A negatively charged aspartate sits among the largely hydrophobic side chains of a helical surface on the target, a DUF3077 domain-containing protein from Escherichia marmotae. The binder is a 124-residue nanobody that meets this surface with its CDR1 and CDR3 loops.

Target sequence: MCNKNTPDAAAEAIKTLMHALIDINYTAGLAKNKKDAVFTSSVLESIQIIAEHALNKSQNILIADVQEVHHA

Starting nanobody: QVQLQESGGGLVQAGGSLRLSCAASEHIYSIDAMGWFRQAPGKEREFVAAIKWKDGSTYYADSVKGRFTISRDNAKRTQYLQMSSLKPEDTAVYYCAAWLPGIDDLERGYAVYWGQGTQVTVSS

Structure prediction before any mutation:
Amino acid sequence: MCNKNTPDAAAEAIKTLMHALIDINYTAGLAKNKKDAVFTSSVLESIQIIAEHALNKSQNILIADVQEVHHA
Amino acid sequence: QVQLQESGGGLVQAGGSLRLSCAASEHIYSIDAMGWFRQAPGKEREFVAAIKWKDGSTYYADSVKGRFTISRDNAKRTQYLQMSSLKPEDTAVYYCAAWLPGIDDLERGYAVYWGQGTQVTVSS
């Protein structure tokens, strides 16, 4: 079976973003239910890091796919 | 939906050994650390051990240093707790824990994901 990464690049980028959103949504829910300012501040920092990393990773997947040349 | 899957708990005699395992779902986007807490009846949950996922740095509660070893296999998304020289005081439910980036206080119980717990019973 001969498959290029190009057909899967959009799917992989979407999967990356979906997994990050799952982590973000879950941790935000934990912070809403907890009366702990230290925990809440840590969760906000975590959400920012996860979001930035996922955006960068998904963009890199798409950029690499556009620039990639496949030869058999 | 199970996020952390523990295994390896059970009954063991004092002086014996057990190995706990915990596998993380691939749907957890970024693991910064994994580790273990334990809770004995009538006591607060307490930190046992943690391992930083990228560099493998390990952290142990004083009560288990020299007896417990934590390790990880990044490819299998699994961490292991080798428990040796077990004492009746080690009897507890052991909970797998996972931390995400930005949550650095491993001992406070600020892990984001928690397992359901596995019973370890050490008989005298």

All structures and binding effects here come from computation, not measurement. Residues are numbered sequentially along each chain, not by an antibody scheme. Each round edits the nanobody and is compared with the reference, the best design so far, which is initially the starting one.

Round 1. In CDR3, Arg108 grazes the target's Val38, while Tyr110 hydrogen-bonds to the target's Asp36 and rests against it, Val38 and Phe39. What does Arg108Phe + Tyr110Ser do?

Result: The variant ranks far worse, with no reliable pose. Serine is probably too short to replace the tyrosine's ring and hydroxyl, though the loss of arginine's charge may also matter.

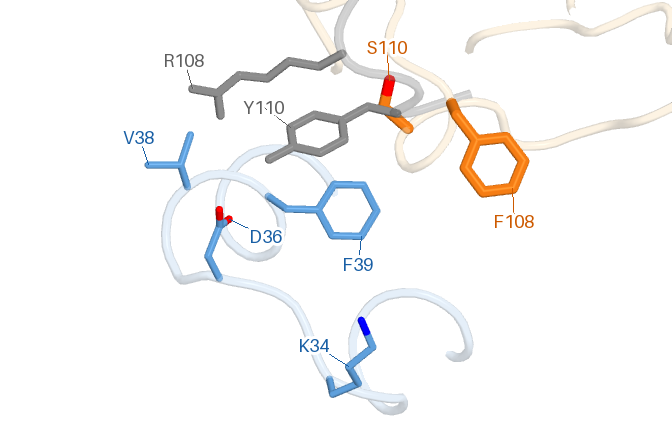
Arg108Phe + Tyr110Ser near the target's Asp36, Val38 and Phe39, with old side chains gray, new ones orange and target residues blue. Only one of the repeated predictions is pictured each time, with dashes for its possible hydrogen bonds; only those that persist from model to model count as bonds in the text.

Round 2. Val112 of CDR3 lies against the target's Tyr26, Thr27 and Leu30. How does Val112Ala fare?

Result: It ranks worse, and its placement on the target is uncertain. Alanine likely gives up hydrophobic contact while offering nothing in return, such as a stiffer backbone.

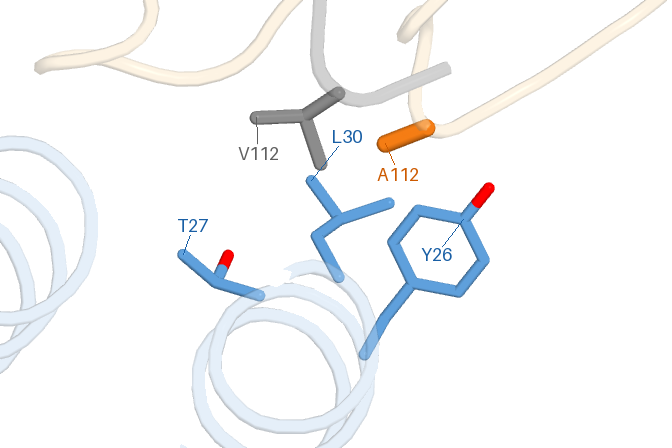
Val112Ala beside the target's Tyr26, Thr27 and Leu30.

Round 3. Leu100 of CDR3 touches the target's Asp23 and Ile50, and Val112 sits by its Tyr26, Thr27 and Leu30. What follows from Leu100His + Val112Met?

Result: Binding is predicted to be far weaker, and no clear pose emerges. Polar histidine may suit Ile50 poorly, or the long methionine may not fit; the pair cannot be separated.

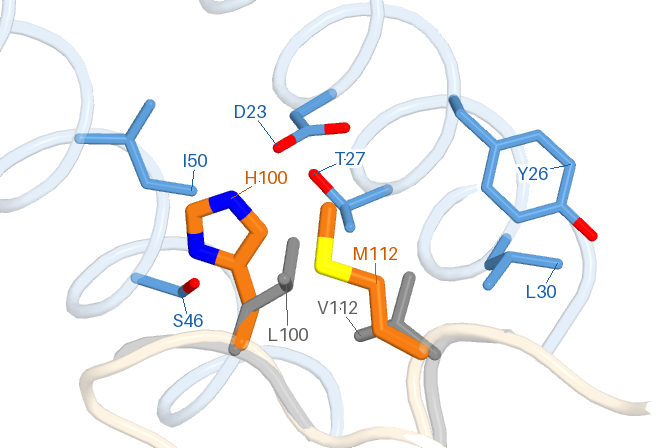
Leu100His + Val112Met overlaid on the reference pose, near the target's Asp23, Tyr26, Leu30 and Ile50.

Round 4. Tyr29 of CDR1 contacts the target's Thr16, His19, Ala20, Ile50, His53 and Ala54. It hydrogen-bonds to His53 and the backbone of Ala54, and through its own backbone to Asp23. What is the effect of Tyr29Phe, which removes the hydroxyl?

Result: This design ranks better and becomes the reference. Phe29 keeps the backbone bond and now lies against His19, Ile22 and Asp23. Elsewhere, the binder's Leu100 loses contact with Asp23, and its Tyr113 loses a hydrogen bond to the same residue. With these losses, the contacts do not readily explain the gain, although the less polar ring may sit comfortably beside Ile22.

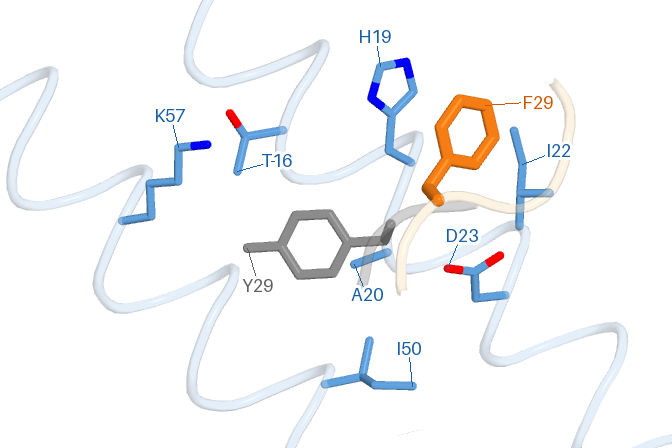
Tyr29Phe among the target's Thr16, His19, Ala20, Ile22, Asp23 and Ile50.

Round 5. In the reference, Ile103 of CDR3 touches the target's Ser42, and Val112 meets its Tyr26 and Leu30. Where does Ile103Trp + Val112Pro rank?

Result: It ranks far better, and both edits are carried forward. Trp103 spreads over Phe39, Ser42 and Val43, while Pro112 trades valine's packing for a backbone hydrogen bond to Tyr26. The binder's Arg108 also settles against the target's Val38. The broad indole plausibly buries more hydrophobic surface and proline may steady the loop, but neither edit can be credited alone.

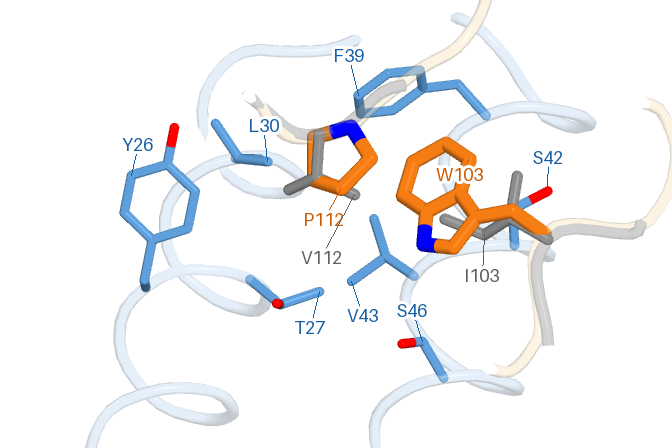
Ile103Trp + Val112Pro with the target's Tyr26, Leu30, Phe39, Ser42 and Val43.

Round 6. Pro101 of CDR3 rests on the target's Ile49 and Ile50, with a backbone hydrogen bond to its Ser46. The binder's Ala111 only brushes the target's Phe39. What comes of Pro101Ala + Ala111Leu?

Result: The pair ranks far worse, without a dependable pose. Losing proline could loosen the loop and uncover the isoleucines, or leucine could crowd the space near Phe39.

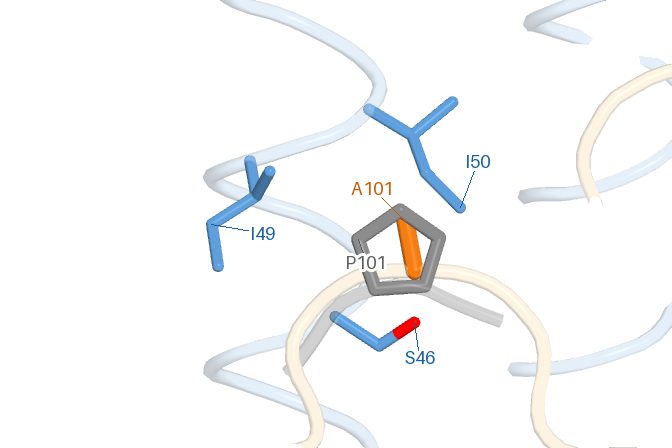
Pro101Ala overlaid on the reference pose, beside the target's Ser46, Ile49 and Ile50.

Round 7. The binder's Trp103 covers the target's Phe39, Ser42 and Val43. How does Trp103Pro compare?

Result: The variant is predicted to bind far more weakly and cannot be placed with confidence. This single edit suggests that the reference depends on the indole's broad surface, though proline may also distort the loop.

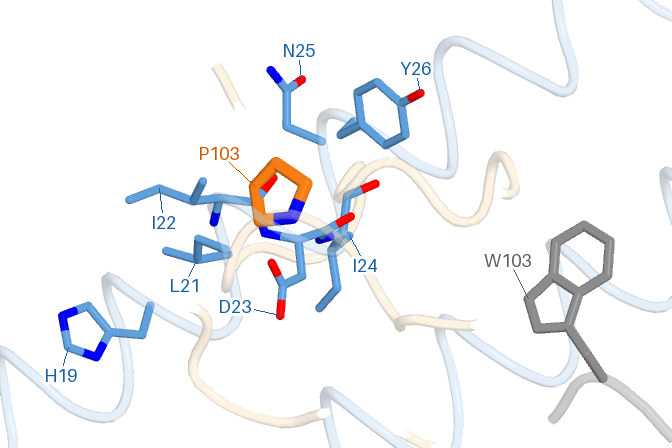
Trp103Pro overlaid on the reference pose, with the target's His19, Ile22, Asp23 and Tyr26 drawn.

Round 8. Ser30 of CDR1 hydrogen-bonds to the target's Asp23 through both backbone and side chain, and touches its Ile50. What does Ser30Met change?

Result: The design ranks worse. Met30 keeps the backbone bond and the Ile50 contact and reaches the target's His53, but the side-chain bond is gone. The binder's Phe29 shifts away from Ile22 toward Thr16, Ala20 and Ile50, and its Pro101 loses Ile50. The added packing apparently does not repay the lost hydroxyl and displaced neighbours.

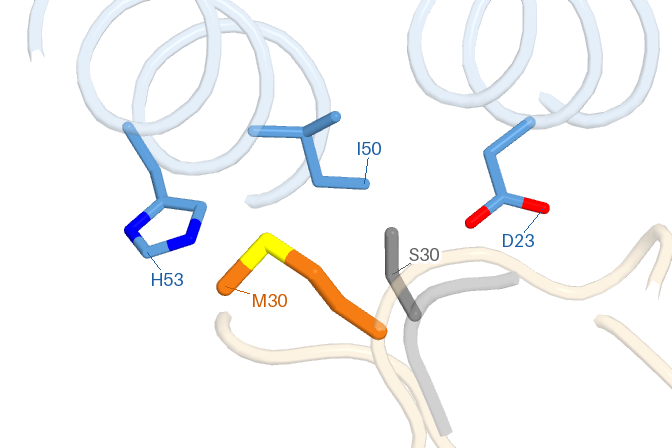
Ser30Met near the target's Asp23, Ile50 and His53.

Round 9. The binder's Phe29 lies on the target's His19, Ile22 and Asp23, bonding to Asp23 through its backbone. Tyr113 of CDR3 leans on the target's Tyr26. What happens with Phe29Pro + Tyr113Asp?

Result: Predicted binding is much weaker, and the pose is unresolved. Proline has no backbone NH to offer Asp23, and aspartate replaces an aromatic ring with a negative charge near that acidic residue. Either could be responsible.

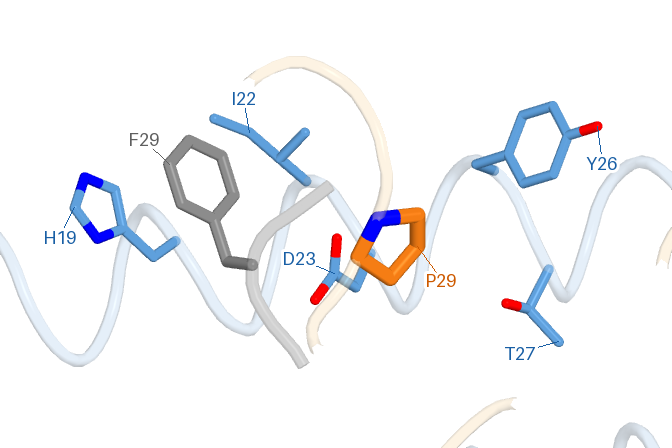
Phe29Pro overlaid on the reference pose, by the target's His19, Ile22, Asp23 and Tyr26.

Round 10. Gly102 of CDR3 lightly touches the target's Ser42, Glu45, Ser46 and Ile49, while Phe29 holds its place on His19, Ile22 and Asp23. How does Phe29Tyr + Gly102Leu rank?

Result: Far worse, and with no trustworthy pose. Tyrosine is the poorer choice in round 4, but leucine may add to the damage, since glycine so close to the helix probably leaves little room for a side chain.

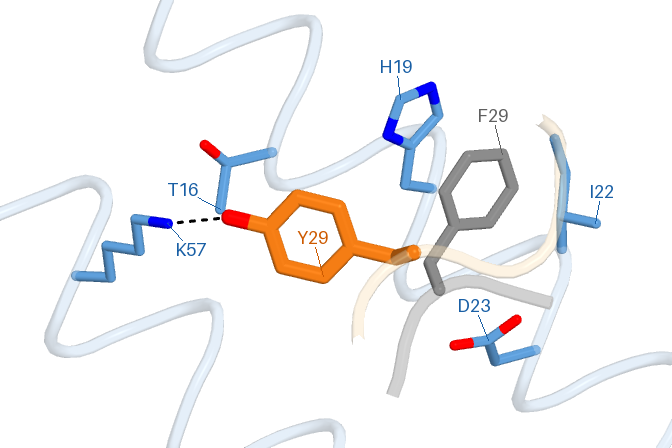
Phe29Tyr beside the target's Thr16, His19, Ile22 and Asp23.

Round 11. The binder's Phe29 and Tyr113 set their rings against the target, the first at His19, Ile22 and Asp23, the second at Tyr26. What is predicted for Phe29Met + Tyr113Glu?

Result: The design is expected to bind far more weakly, and no convincing pose is found. Methionine is hydrophobic but lacks a flat, rigid face, and glutamate may be repelled by Asp23. Their shares of the loss are unknown.

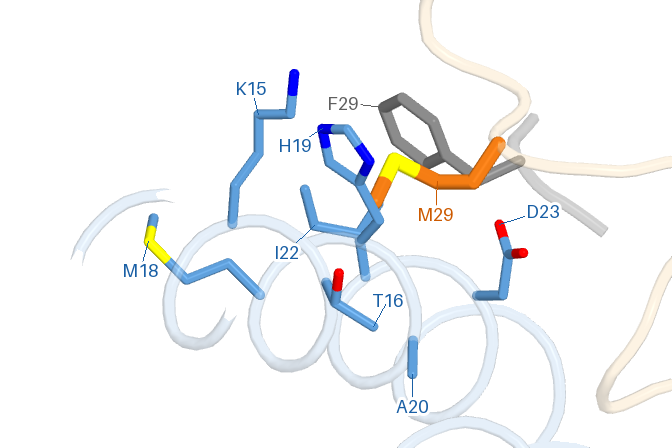
Phe29Met overlaid on the reference pose, near the target's His19, Ala20, Ile22 and Asp23.

Round 12. The binder's Ser30 sits against the target's Ile50 and hydrogen-bonds to its Asp23. What does Ser30Arg do beside this aspartate?

Result: It ranks far worse, leaving the pose in doubt. Arginine could in principle form a salt bridge, but together with round 8 this suggests that the position suits a short hydrogen-bonding side chain better than a long one.

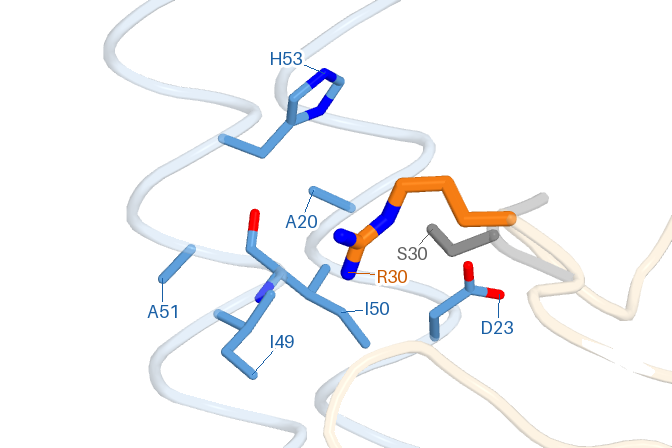
Ser30Arg overlaid on the reference pose, near the target's Asp23, Ile50 and His53.

Round 13. Phe29 contacts the target's His19, Ile22 and Asp23, and Gly102 skims the helix around its Ser42 and Ser46. How does Phe29Met + Gly102Leu fare?

Result: This combination also ranks far worse and lacks a credible pose. Both variants carrying Leu102 fare badly, which is consistent with crowding, but both also replace Phe29, so the cause stays open.

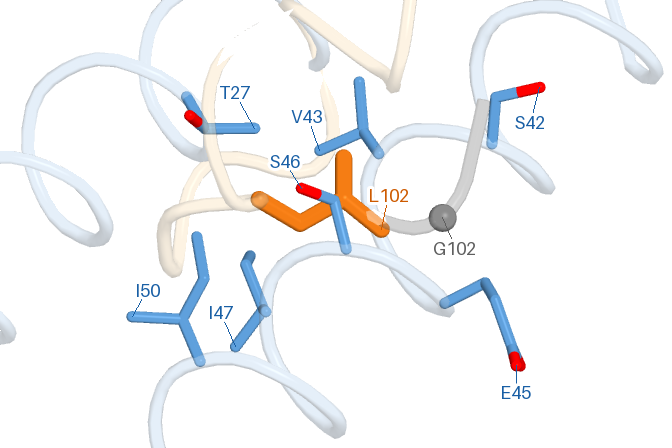
Gly102Leu overlaid on the reference pose, by the target's Ser42, Glu45, Ser46 and Ile50.

Round 14. The binder's Tyr113 lies against the target's Tyr26. What is the effect of Tyr113Ser, which keeps a hydroxyl and drops the ring?

Result: Far weaker binding is predicted, with no settled pose. This edit isolates the position and suggests that the ring matters, probably through aromatic packing on Tyr26.

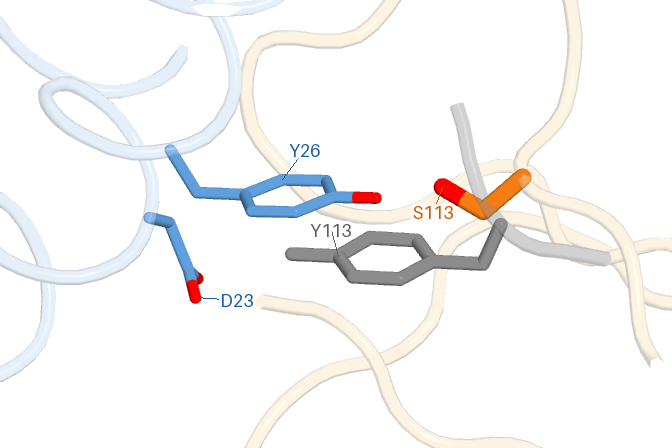
Tyr113Ser overlaid on the reference pose, beside the target's Asp23 and Tyr26.

Round 15. Phe29 meets the target's His19, Ile22 and Asp23, and Tyr113 meets its Tyr26. What follows from Phe29Gly + Tyr113Arg?

Result: The variant ranks far worse and has no reliable placement. Glycine removes the side chain and may loosen CDR1, while arginine may be a poor stand-in for the ring. Any attraction to Asp23 appears insufficient to offset the combined losses.

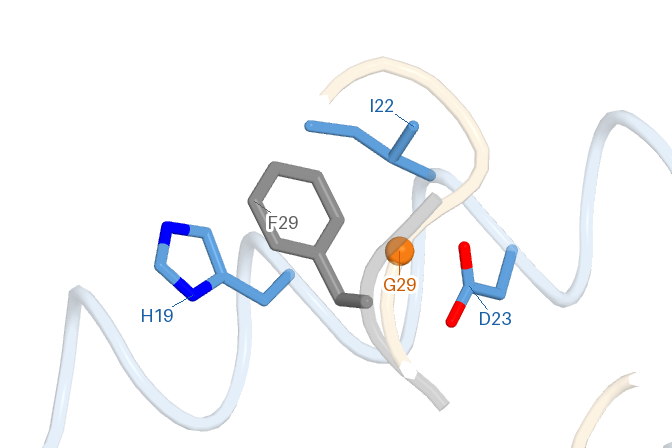
Phe29Gly overlaid on the reference pose, near the target's His19, Ile22 and Asp23.

Round 16. His27 of CDR1 makes only slight contact with the target's Ile22 and Asp23, while Tyr113 rests on its Tyr26. Where does His27Arg + Tyr113Gln rank?

Result: It ranks far worse, again without a clear pose. Given round 14, losing the tyrosine ring could be enough, so little can be concluded about Arg27.

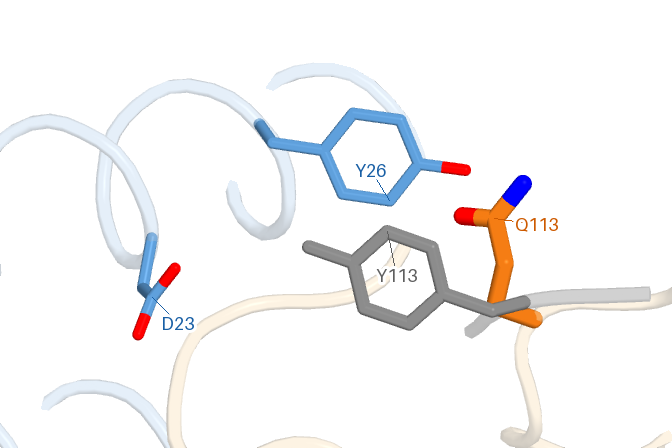
Tyr113Gln overlaid on the reference pose, beside the target's Asp23 and Tyr26.

The best design overall comes from round 5 and carries Tyr29Phe + Ile103Trp + Val112Pro. It ranks far better than the start, and its interface is predicted with confidence.

Final nanobody: QVQLQESGGGLVQAGGSLRLSCAASEHIFSIDAMGWFRQAPGKEREFVAAIKWKDGSTYYADSVKGRFTISRDNAKRTQYLQMSSLKPEDTAVYYCAAWLPGWDDLERGYAPYWGQGTQVTVSS

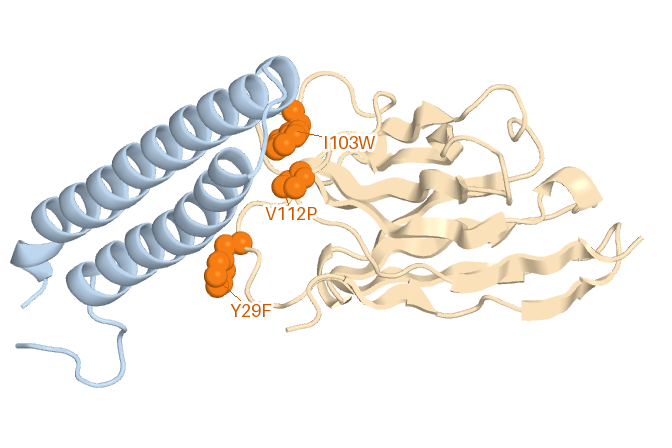
The final complex, with the target pale blue, the binder pale orange and the side chains that differ from the start as orange spheres.

For this target, the predictions favor a binder that hydrogen-bonds to Asp23 and covers the surrounding helical surface with rings. In CDR1, that means phenylalanine at 29 against the target's His19 and Ile22, and a small serine at 30 bonding to Asp23. In CDR3, single edits support tryptophan at 103, over the target's Phe39 and Val43, and tyrosine at 113, against its Tyr26. The binder's Leu100 and Pro101 cover the target's Ile50, Pro112 bonds to Tyr26, and Arg108 and Tyr110 meet the patch around Val38, though the evidence for these comes from paired edits. The predictions disfavor long side chains at 30, proline at 103, alanine in place of valine at 112, and losing the ring at 113. Less certainly, they also argue against non-aromatic residues at 29 and added bulk at Gly102.